User: Which surface of the target does this minibinder cover? The target is an XRE family transcriptional regulator from Burkholderiaceae.

Target: MPNSTYGKRLRSARKNAQLTQKQLADRVNLTQATISELENDEYDGSAKTPAMANVLGVNALWLAEGKGDPSAPSLSHDSYDAAIGAASVAARRLVDAILKADKAGEPVQTFALMLRMLPNPDEPPALLNP

Starting binder: SEEERRELLETKELMLQMFNKLRNQFYEVVEEYGPPEEVIEELEDLLREIENTVEAFLASEEEDEELIEEFYDLFIESVAKMQRAIAAAEAQ

Backbone model:
């Protein structure tokens, strides 16, 4: 269980990012005094916590609440789009086909049945018989 | 390129595995649920179309996206028809 306060997490993340209080403040459009007050636990958080987490390279939920791994990735639309863009042609076309079927109203049972027909990673490759 | 050739081979293997599992599932649905002859014939026609698509892709020297799209469309259509046959049998 985390024993840290918001201020302790913020200070630790800032020092790990090698930023001064003023440099962090400038990047998130706060004053240095506000960063100092946050780090000294004069407040329980800030509306700028998500922006600070992004600048500091840490998970926003961890910074805000002390929960989870500070380095855990945050899932965003940009991260999802990057994963799709990096996927193989076959993978992208499968995603497209599934979304098309879902939009057409296919029931969940169709997708459940389809999942049983995807190859397991431990299965040997199949060959087409002549 | 070597990367493109590896991806092509992986896609060929994927199509073969998915087709084999689909065909096996079809036989299991027929044995377990005994769908009407018309449904069986329609599924056999779809499986034949998928087999032709797989054979065409296996013969290709590059990753033909239109064949991949056709394969997935036919595959999902086949699964949907099998699921409707299962649901009809379970409702009796």

Expert: It covers two helices near the target's C-terminus and the tail that follows. Binder helix 3 lies across the helices, from target V89 to M117, while binder helix 1 runs alongside the tail. Every residue discussed from 88 upward is the target's, and lower numbers are the binder's. All structures and outcomes here are computed, with nothing measured in a lab. Each trial is compared with the baseline, the best design so far.

User: I'm tempted to drop V79->A/M82->R from the panel. Would that mean missing a better binder?

Expert: No, drop it; predicted binding declines sharply. In helix 3, V79 nestles against target T110, L113, M114 and M117, while M82 only grazes L113 and M117. The variant has no reliable placement. Shrinking valine may leave a cavity, and arginine brings charge beside a greasy patch, so either could be responsible.

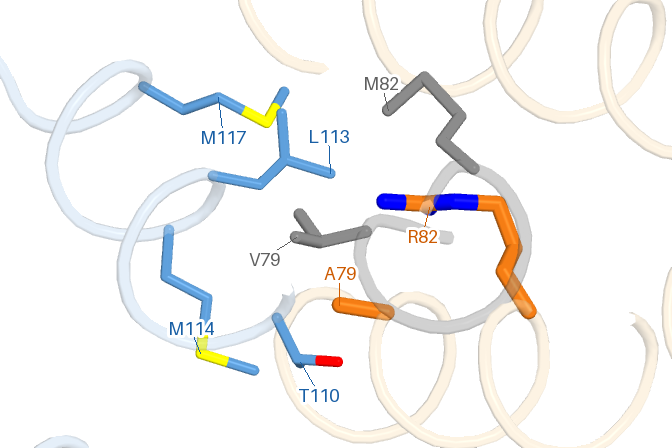
V79->A/M82->R near target T110, L113, M114 and M117, with old side chains gray, new ones orange and target residues blue. Only one of the repeated predictions is pictured each time, with dashes for its possible hydrogen bonds; some don't hold up in repeat predictions, and the text doesn't count them.

User: How's binding affected by K21->M/Q83->T?

Expert: Negatively, in the prediction. K21 in helix 1 lays its carbon chain against target M117 and L118 and pairs its charge with E123. Methionine keeps only M117. In helix 3, T83 still meets Q109 and T110 as glutamine does. New contacts appear elsewhere, but the lost salt bridge plausibly outweighs them.

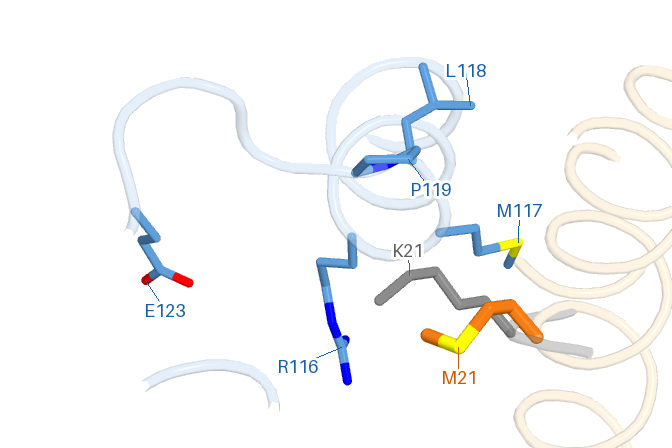
K21->M with target M117, L118 and E123.

User: Is binding impaired by L14->I/L22->M?

Expert: Yes, it's predicted to be impaired. Both helix 1 positions keep their partners, target P119 for position 14 and M117 for position 22. Contacts shift around them, with V79 leaving T110 and M18 trading L118 for P119, but nothing clearly explains the decline.

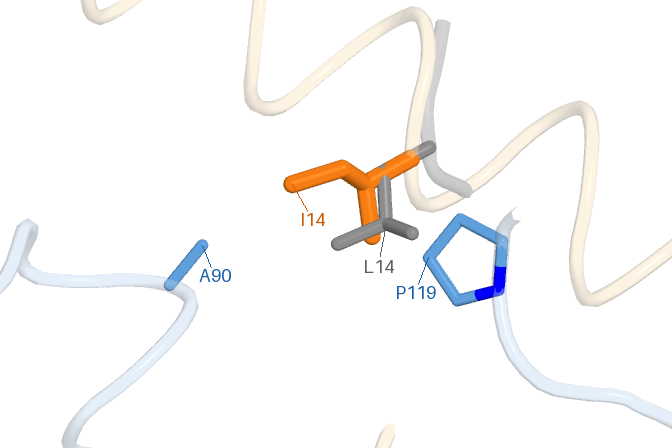
L14->I with target A90 and P119.

User: Does E7->I/A80->Y favour binding or disfavour it?

Expert: The prediction strongly disfavours it, and the complex has no dependable arrangement. E7, early in helix 1, rests on target S88 and hydrogen-bonds to the V89 backbone, which an isoleucine side chain cannot do. A80 in helix 3 just brushes E106 and T110, where tyrosine may be too bulky.

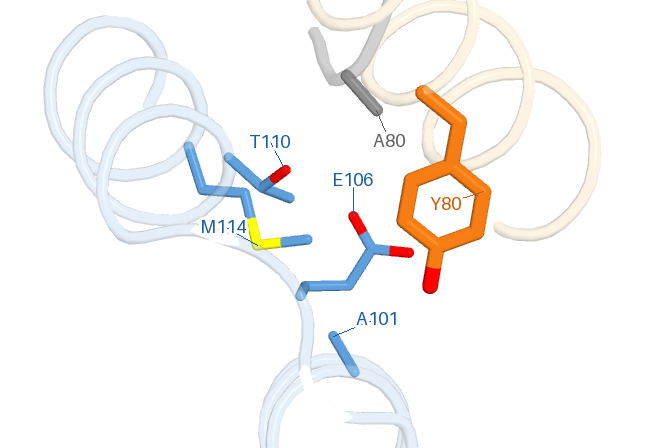
A80->Y with target A101, E106, T110 and M114.

User: Rate K21->T/A80->V: helps, hurts, or neutral?

Expert: Hurts badly, by prediction, again without a credible pose. Threonine lacks the reach and charge that let K21 pair with target E123. Valine adds a branch beside E106 and T110 and suits a helix less well than alanine. Both could contribute.

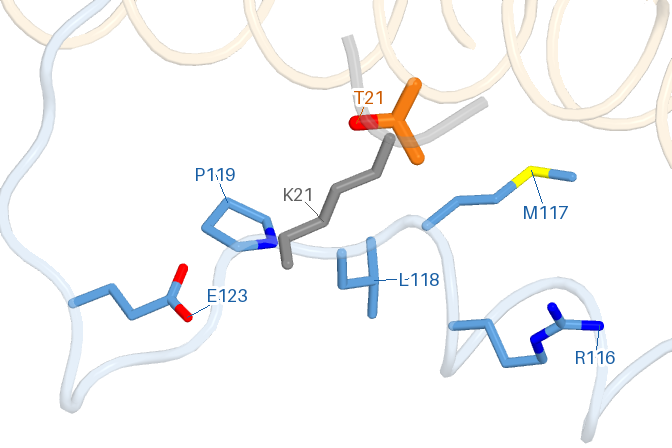
K21->T with target M117, L118 and E123.

User: Would skipping Q17->V/M18->V mean missing a better binder?

Expert: No, skip it; modelled binding declines. Q17 lies against target P119 and A126 and hydrogen-bonds to the P124 backbone, whereas V17 meets only L127. M18 contacts L118, but V18 hardly reaches that stretch. The target's tail seems to need longer side chains from helix 1.

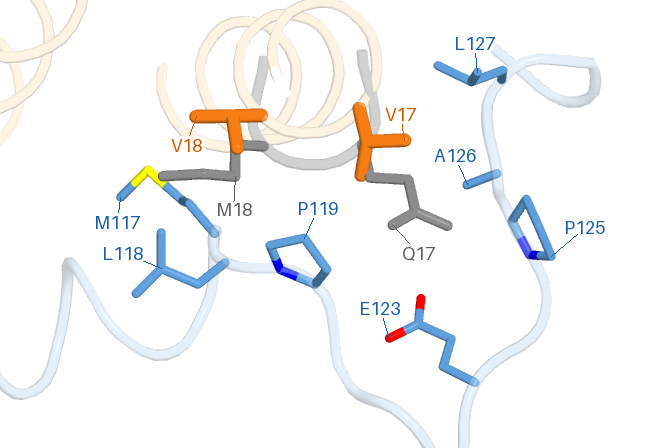
Q17->V/M18->V with target L118, P119, A126 and L127.

User: How's binding affected by L22->M/A80->L?

Expert: Very negatively, as predicted, with no trustworthy pose. L22 normally touches target M117, and methionine there keeps that contact when paired with L14->I. That casts suspicion on leucine beside E106 and T110. All three enlargements of A80 accompany a lost pose, suggesting little room, though none is tested alone.

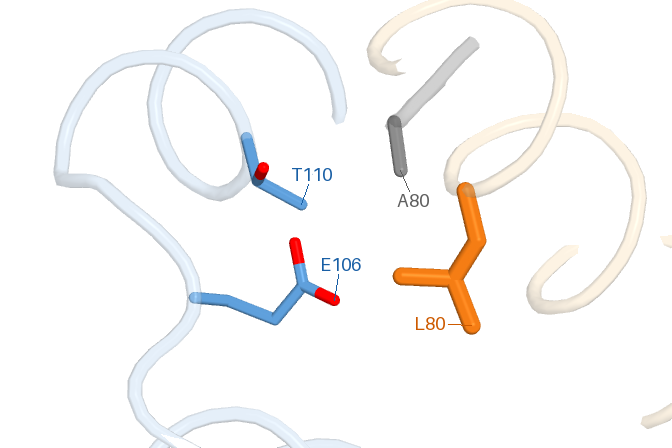
A80->L with target E106 and T110.

User: Is binding impaired by E13->S/A80->G?

Expert: Not at all; it's predicted to be enhanced, and this becomes the baseline. E13 in helix 1 only skims target P125, while serine hydrogen-bonds to the A126 backbone. G80 remains in light contact with E106 and T110. Elsewhere, K12 gains L128, I76 gains I98, and E69 pairs with K100. Serine may steady the tail and glycine may let helix 3 settle, but the credit is inseparable.

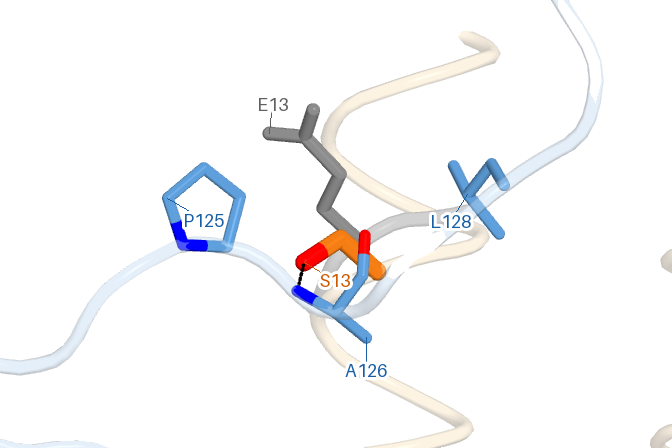
E13->S with target P125, A126 and L128.

User: Does F75->M/I76->F favour binding or disfavour it?

Expert: The prediction favours it, so both substitutions join the baseline. In the middle of helix 3, M75 keeps phenylalanine's contacts with target M114 and M117. F76 retains isoleucine's A97, I98 and M114 and adds A101 and F111, although V79 loses M117. The ring probably fills the hydrophobic groove between the target helices more fully, perhaps helped by a flexible neighbour.

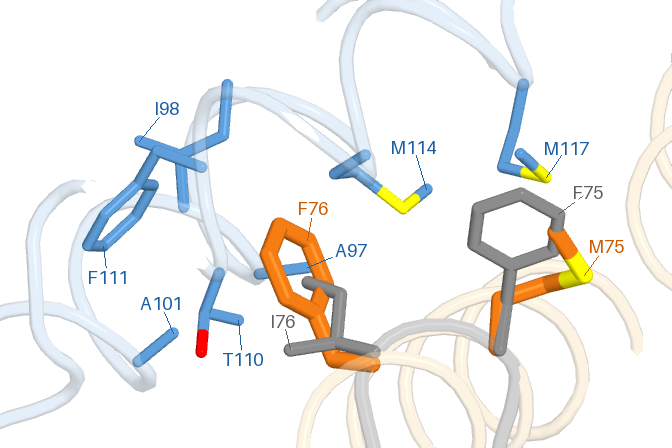
I76->F/F75->M with target A97, I98, A101, F111, M114 and M117.

User: Rate E7->R/L22->T: helps, hurts, or neutral?

Expert: Neutral in the prediction, so the baseline stays. R7 gives up glutamate's hold on target S88 and V89 without finding a lasting partner, and T22 scarcely reaches the M117 that leucine touches. Both original contacts therefore look dispensable.

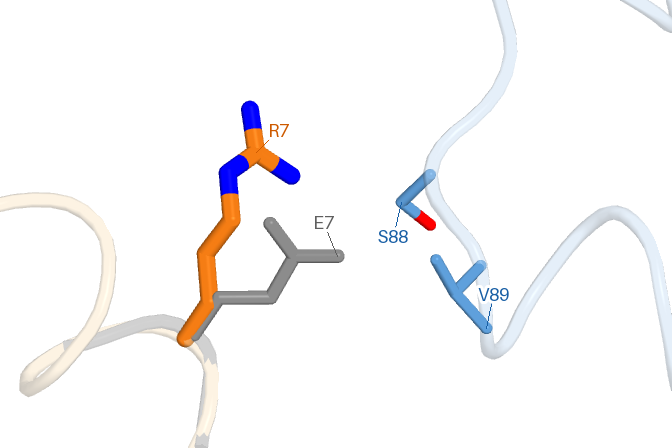
E7->R with target S88 and V89.

User: I'm tempted to drop E7->Y/Y72->H. Would I miss a better binder?

Expert: No, drop it; predicted binding falls steeply, and no convincing pose remains. Y72 in helix 3 lies against target R93, L94 and A97 and hydrogen-bonds to the A90 backbone. Histidine is shorter and less hydrophobic. Since E7's contacts with S88 and V89 seem expendable, losing Y72 is the likelier cause, though tyrosine at position 7 could also interfere.

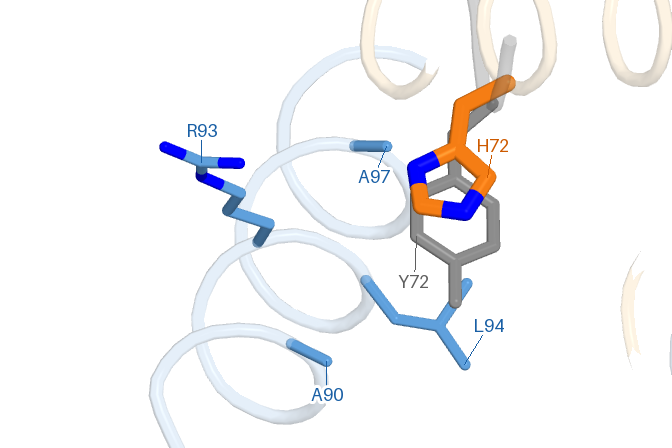
Y72->H with target A90, R93, L94 and A97.

User: How's binding affected by E65->D/Y72->A?

Expert: Negatively, by a large predicted margin. A72 loses the hydrogen bond to target A90 and hardly reaches R93, L94 or A97. At the start of helix 3, E65 touches V89 and pairs with R92 and R93, but the shorter aspartate keeps only R93. E7 and E69 also lose partners, so this whole end appears to loosen.

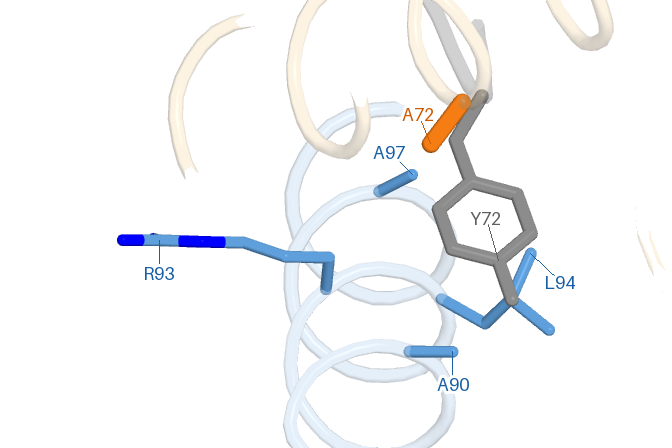
Y72->A with target A90, R93, L94 and A97.

User: Is binding impaired by L16->V/Q25->M?

Expert: No, it's predicted to be preserved, and the baseline is unchanged. In helix 1, V16 touches target A126 just as leucine does. M25 keeps glutamine's L113 and M117 contacts and replaces its hydrogen bond to R116 with packing, apparently an even trade.

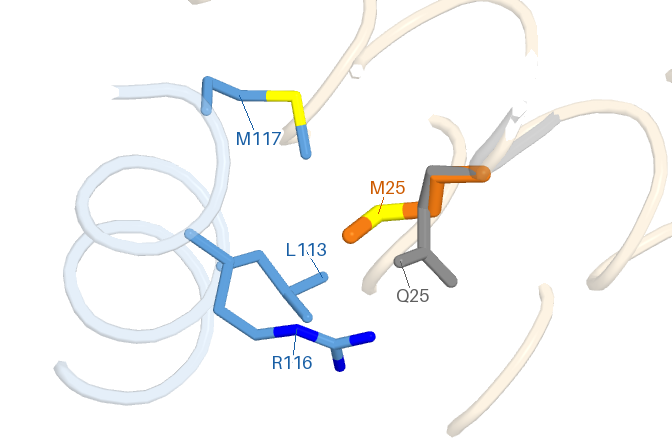
Q25->M with target L113, R116 and M117, the old binder laid onto the new pose.

User: Does E63->D/M75->I favour binding or disfavour it?

Expert: The prediction disfavours it heavily. E63, in the loop before helix 3, only brushes target V89 and A90, while D63 pairs with R93. I75 keeps M114 but loses M117, which V79 picks up. E7 and E65 both leave V89. Isoleucine's branch may fit poorly, or the new salt bridge may pull the binder out of position.

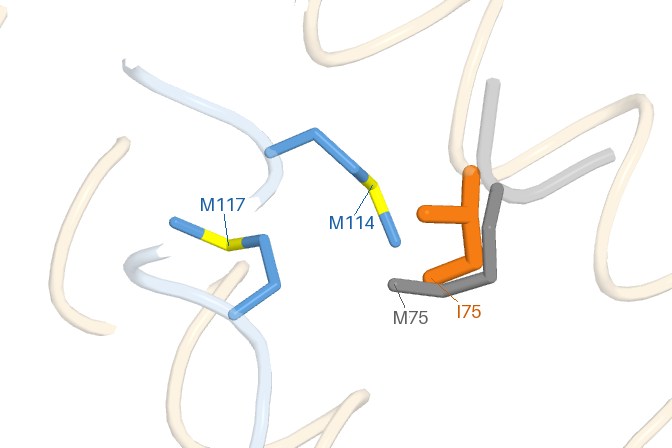
M75->I with target M114 and M117.

User: Rate L9->I/E65->R: helps, hurts, or neutral?

Expert: It's expected to hurt. I9 in helix 1 keeps leucine's contact with target L128. R65 trades salt bridges to R92 and R93 for one to D96 and puts positive charge beside R93, which also switches partners from E69 to E63. Repulsion is a reasonable explanation.

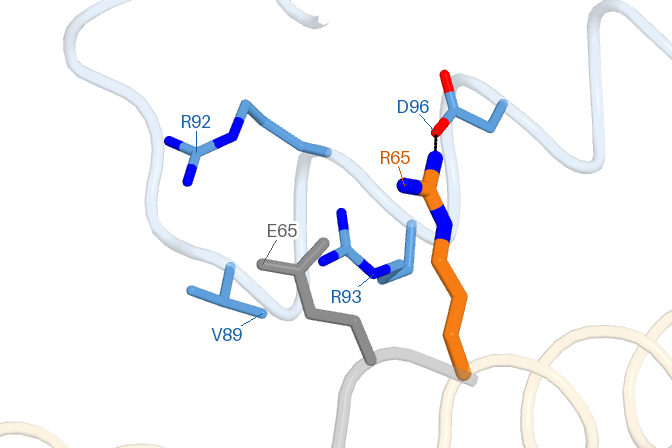
E65->R with target V89, R92, R93 and D96.

User: Would leaving out E7->K/M18->Q mean missing a better binder?

Expert: No, leave it out; predicted binding drops a long way. K7 loses target S88 and V89, as arginine does without apparent cost. Q18 abandons methionine's M117 and L118 for P119, and Y72 loses its A90 hydrogen bond and A97 contact. A polar amide probably suits that hydrophobic spot poorly.

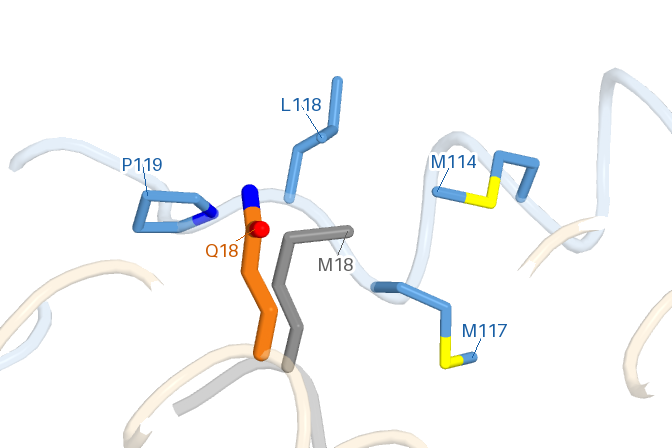
M18->Q with target M117, L118 and P119.

User: How's binding affected by Q25->E/I68->L?

Expert: It isn't, really, according to the prediction. E25 still touches target L113 and M117 and turns the hydrogen bond with R116 into a salt bridge. In helix 3, L68 adds V89 and A90 to isoleucine's R93 contact. The additions bring no evident gain, so neither substitution is kept.

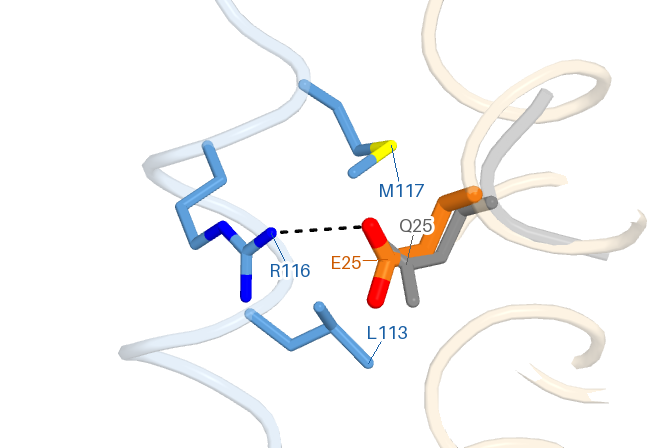
Q25->E with target L113, R116 and M117.

User: Is binding impaired by E69->K/F76->Y?

Expert: Yes, severely in the prediction, leaving no reliable pose. E69 in helix 3 pairs with target R93, which lysine would repel. F76 sits among A97, I98, A101, F111 and M114, where tyrosine's hydroxyl could be buried without a partner. Either might explain it.

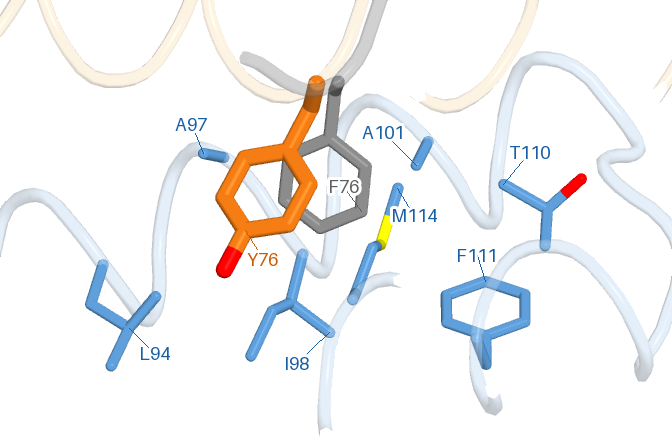
F76->Y with target A97, I98, A101, F111 and M114.

User: Which design comes out best overall?

Expert: The one carrying E13->S/F75->M/I76->F/A80->G. It has a confidently modelled interface and is predicted to bind far better than the start.

Final binder: SEEERRELLETKSLMLQMFNKLRNQFYEVVEEYGPPEEVIEELEDLLREIENTVEAFLASEEEDEELIEEFYDLMFESVGKMQRAIAAAEAQ

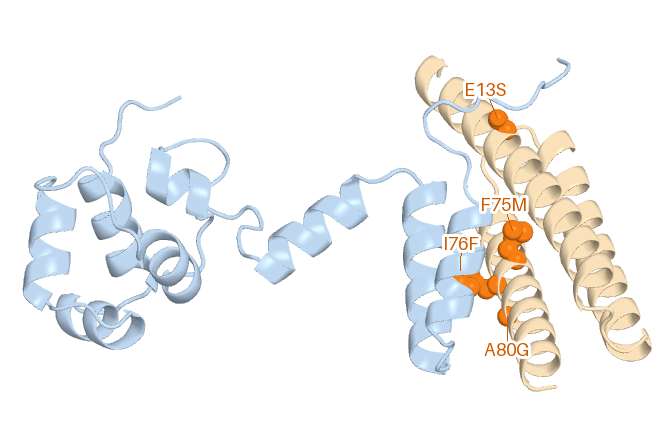
The whole final complex, with the target pale blue, the binder pale orange and side chains that differ from the start as orange spheres.

User: What does this target want from a binder?

Expert: The predictions favour a hydrophobic centre on helix 3, with phenylalanine at binder position 76 between the target helices, methionine at 75 over M114 and M117, valine at 79, and a tiny residue at 80. Beside these, they favour tyrosine at 72 reaching the A90 backbone, and glutamates at 65 and 69 facing the target's arginines.

Along the tail, they favour serine at 13 and glutamine at 17 for backbone hydrogen bonds, methionine at 18 against M117 and L118, and lysine at 21 for E123. Positions 16, 25 and 68 tolerate the replacements tried, and the contacts at 7 and 22 look optional.

Because substitutions come in pairs, these assignments are inferences. The predictions argue against bulk at 80, shortening 17, 18, 21 or 72, polar groups in the hydrophobic centre, and positive charge facing target R93.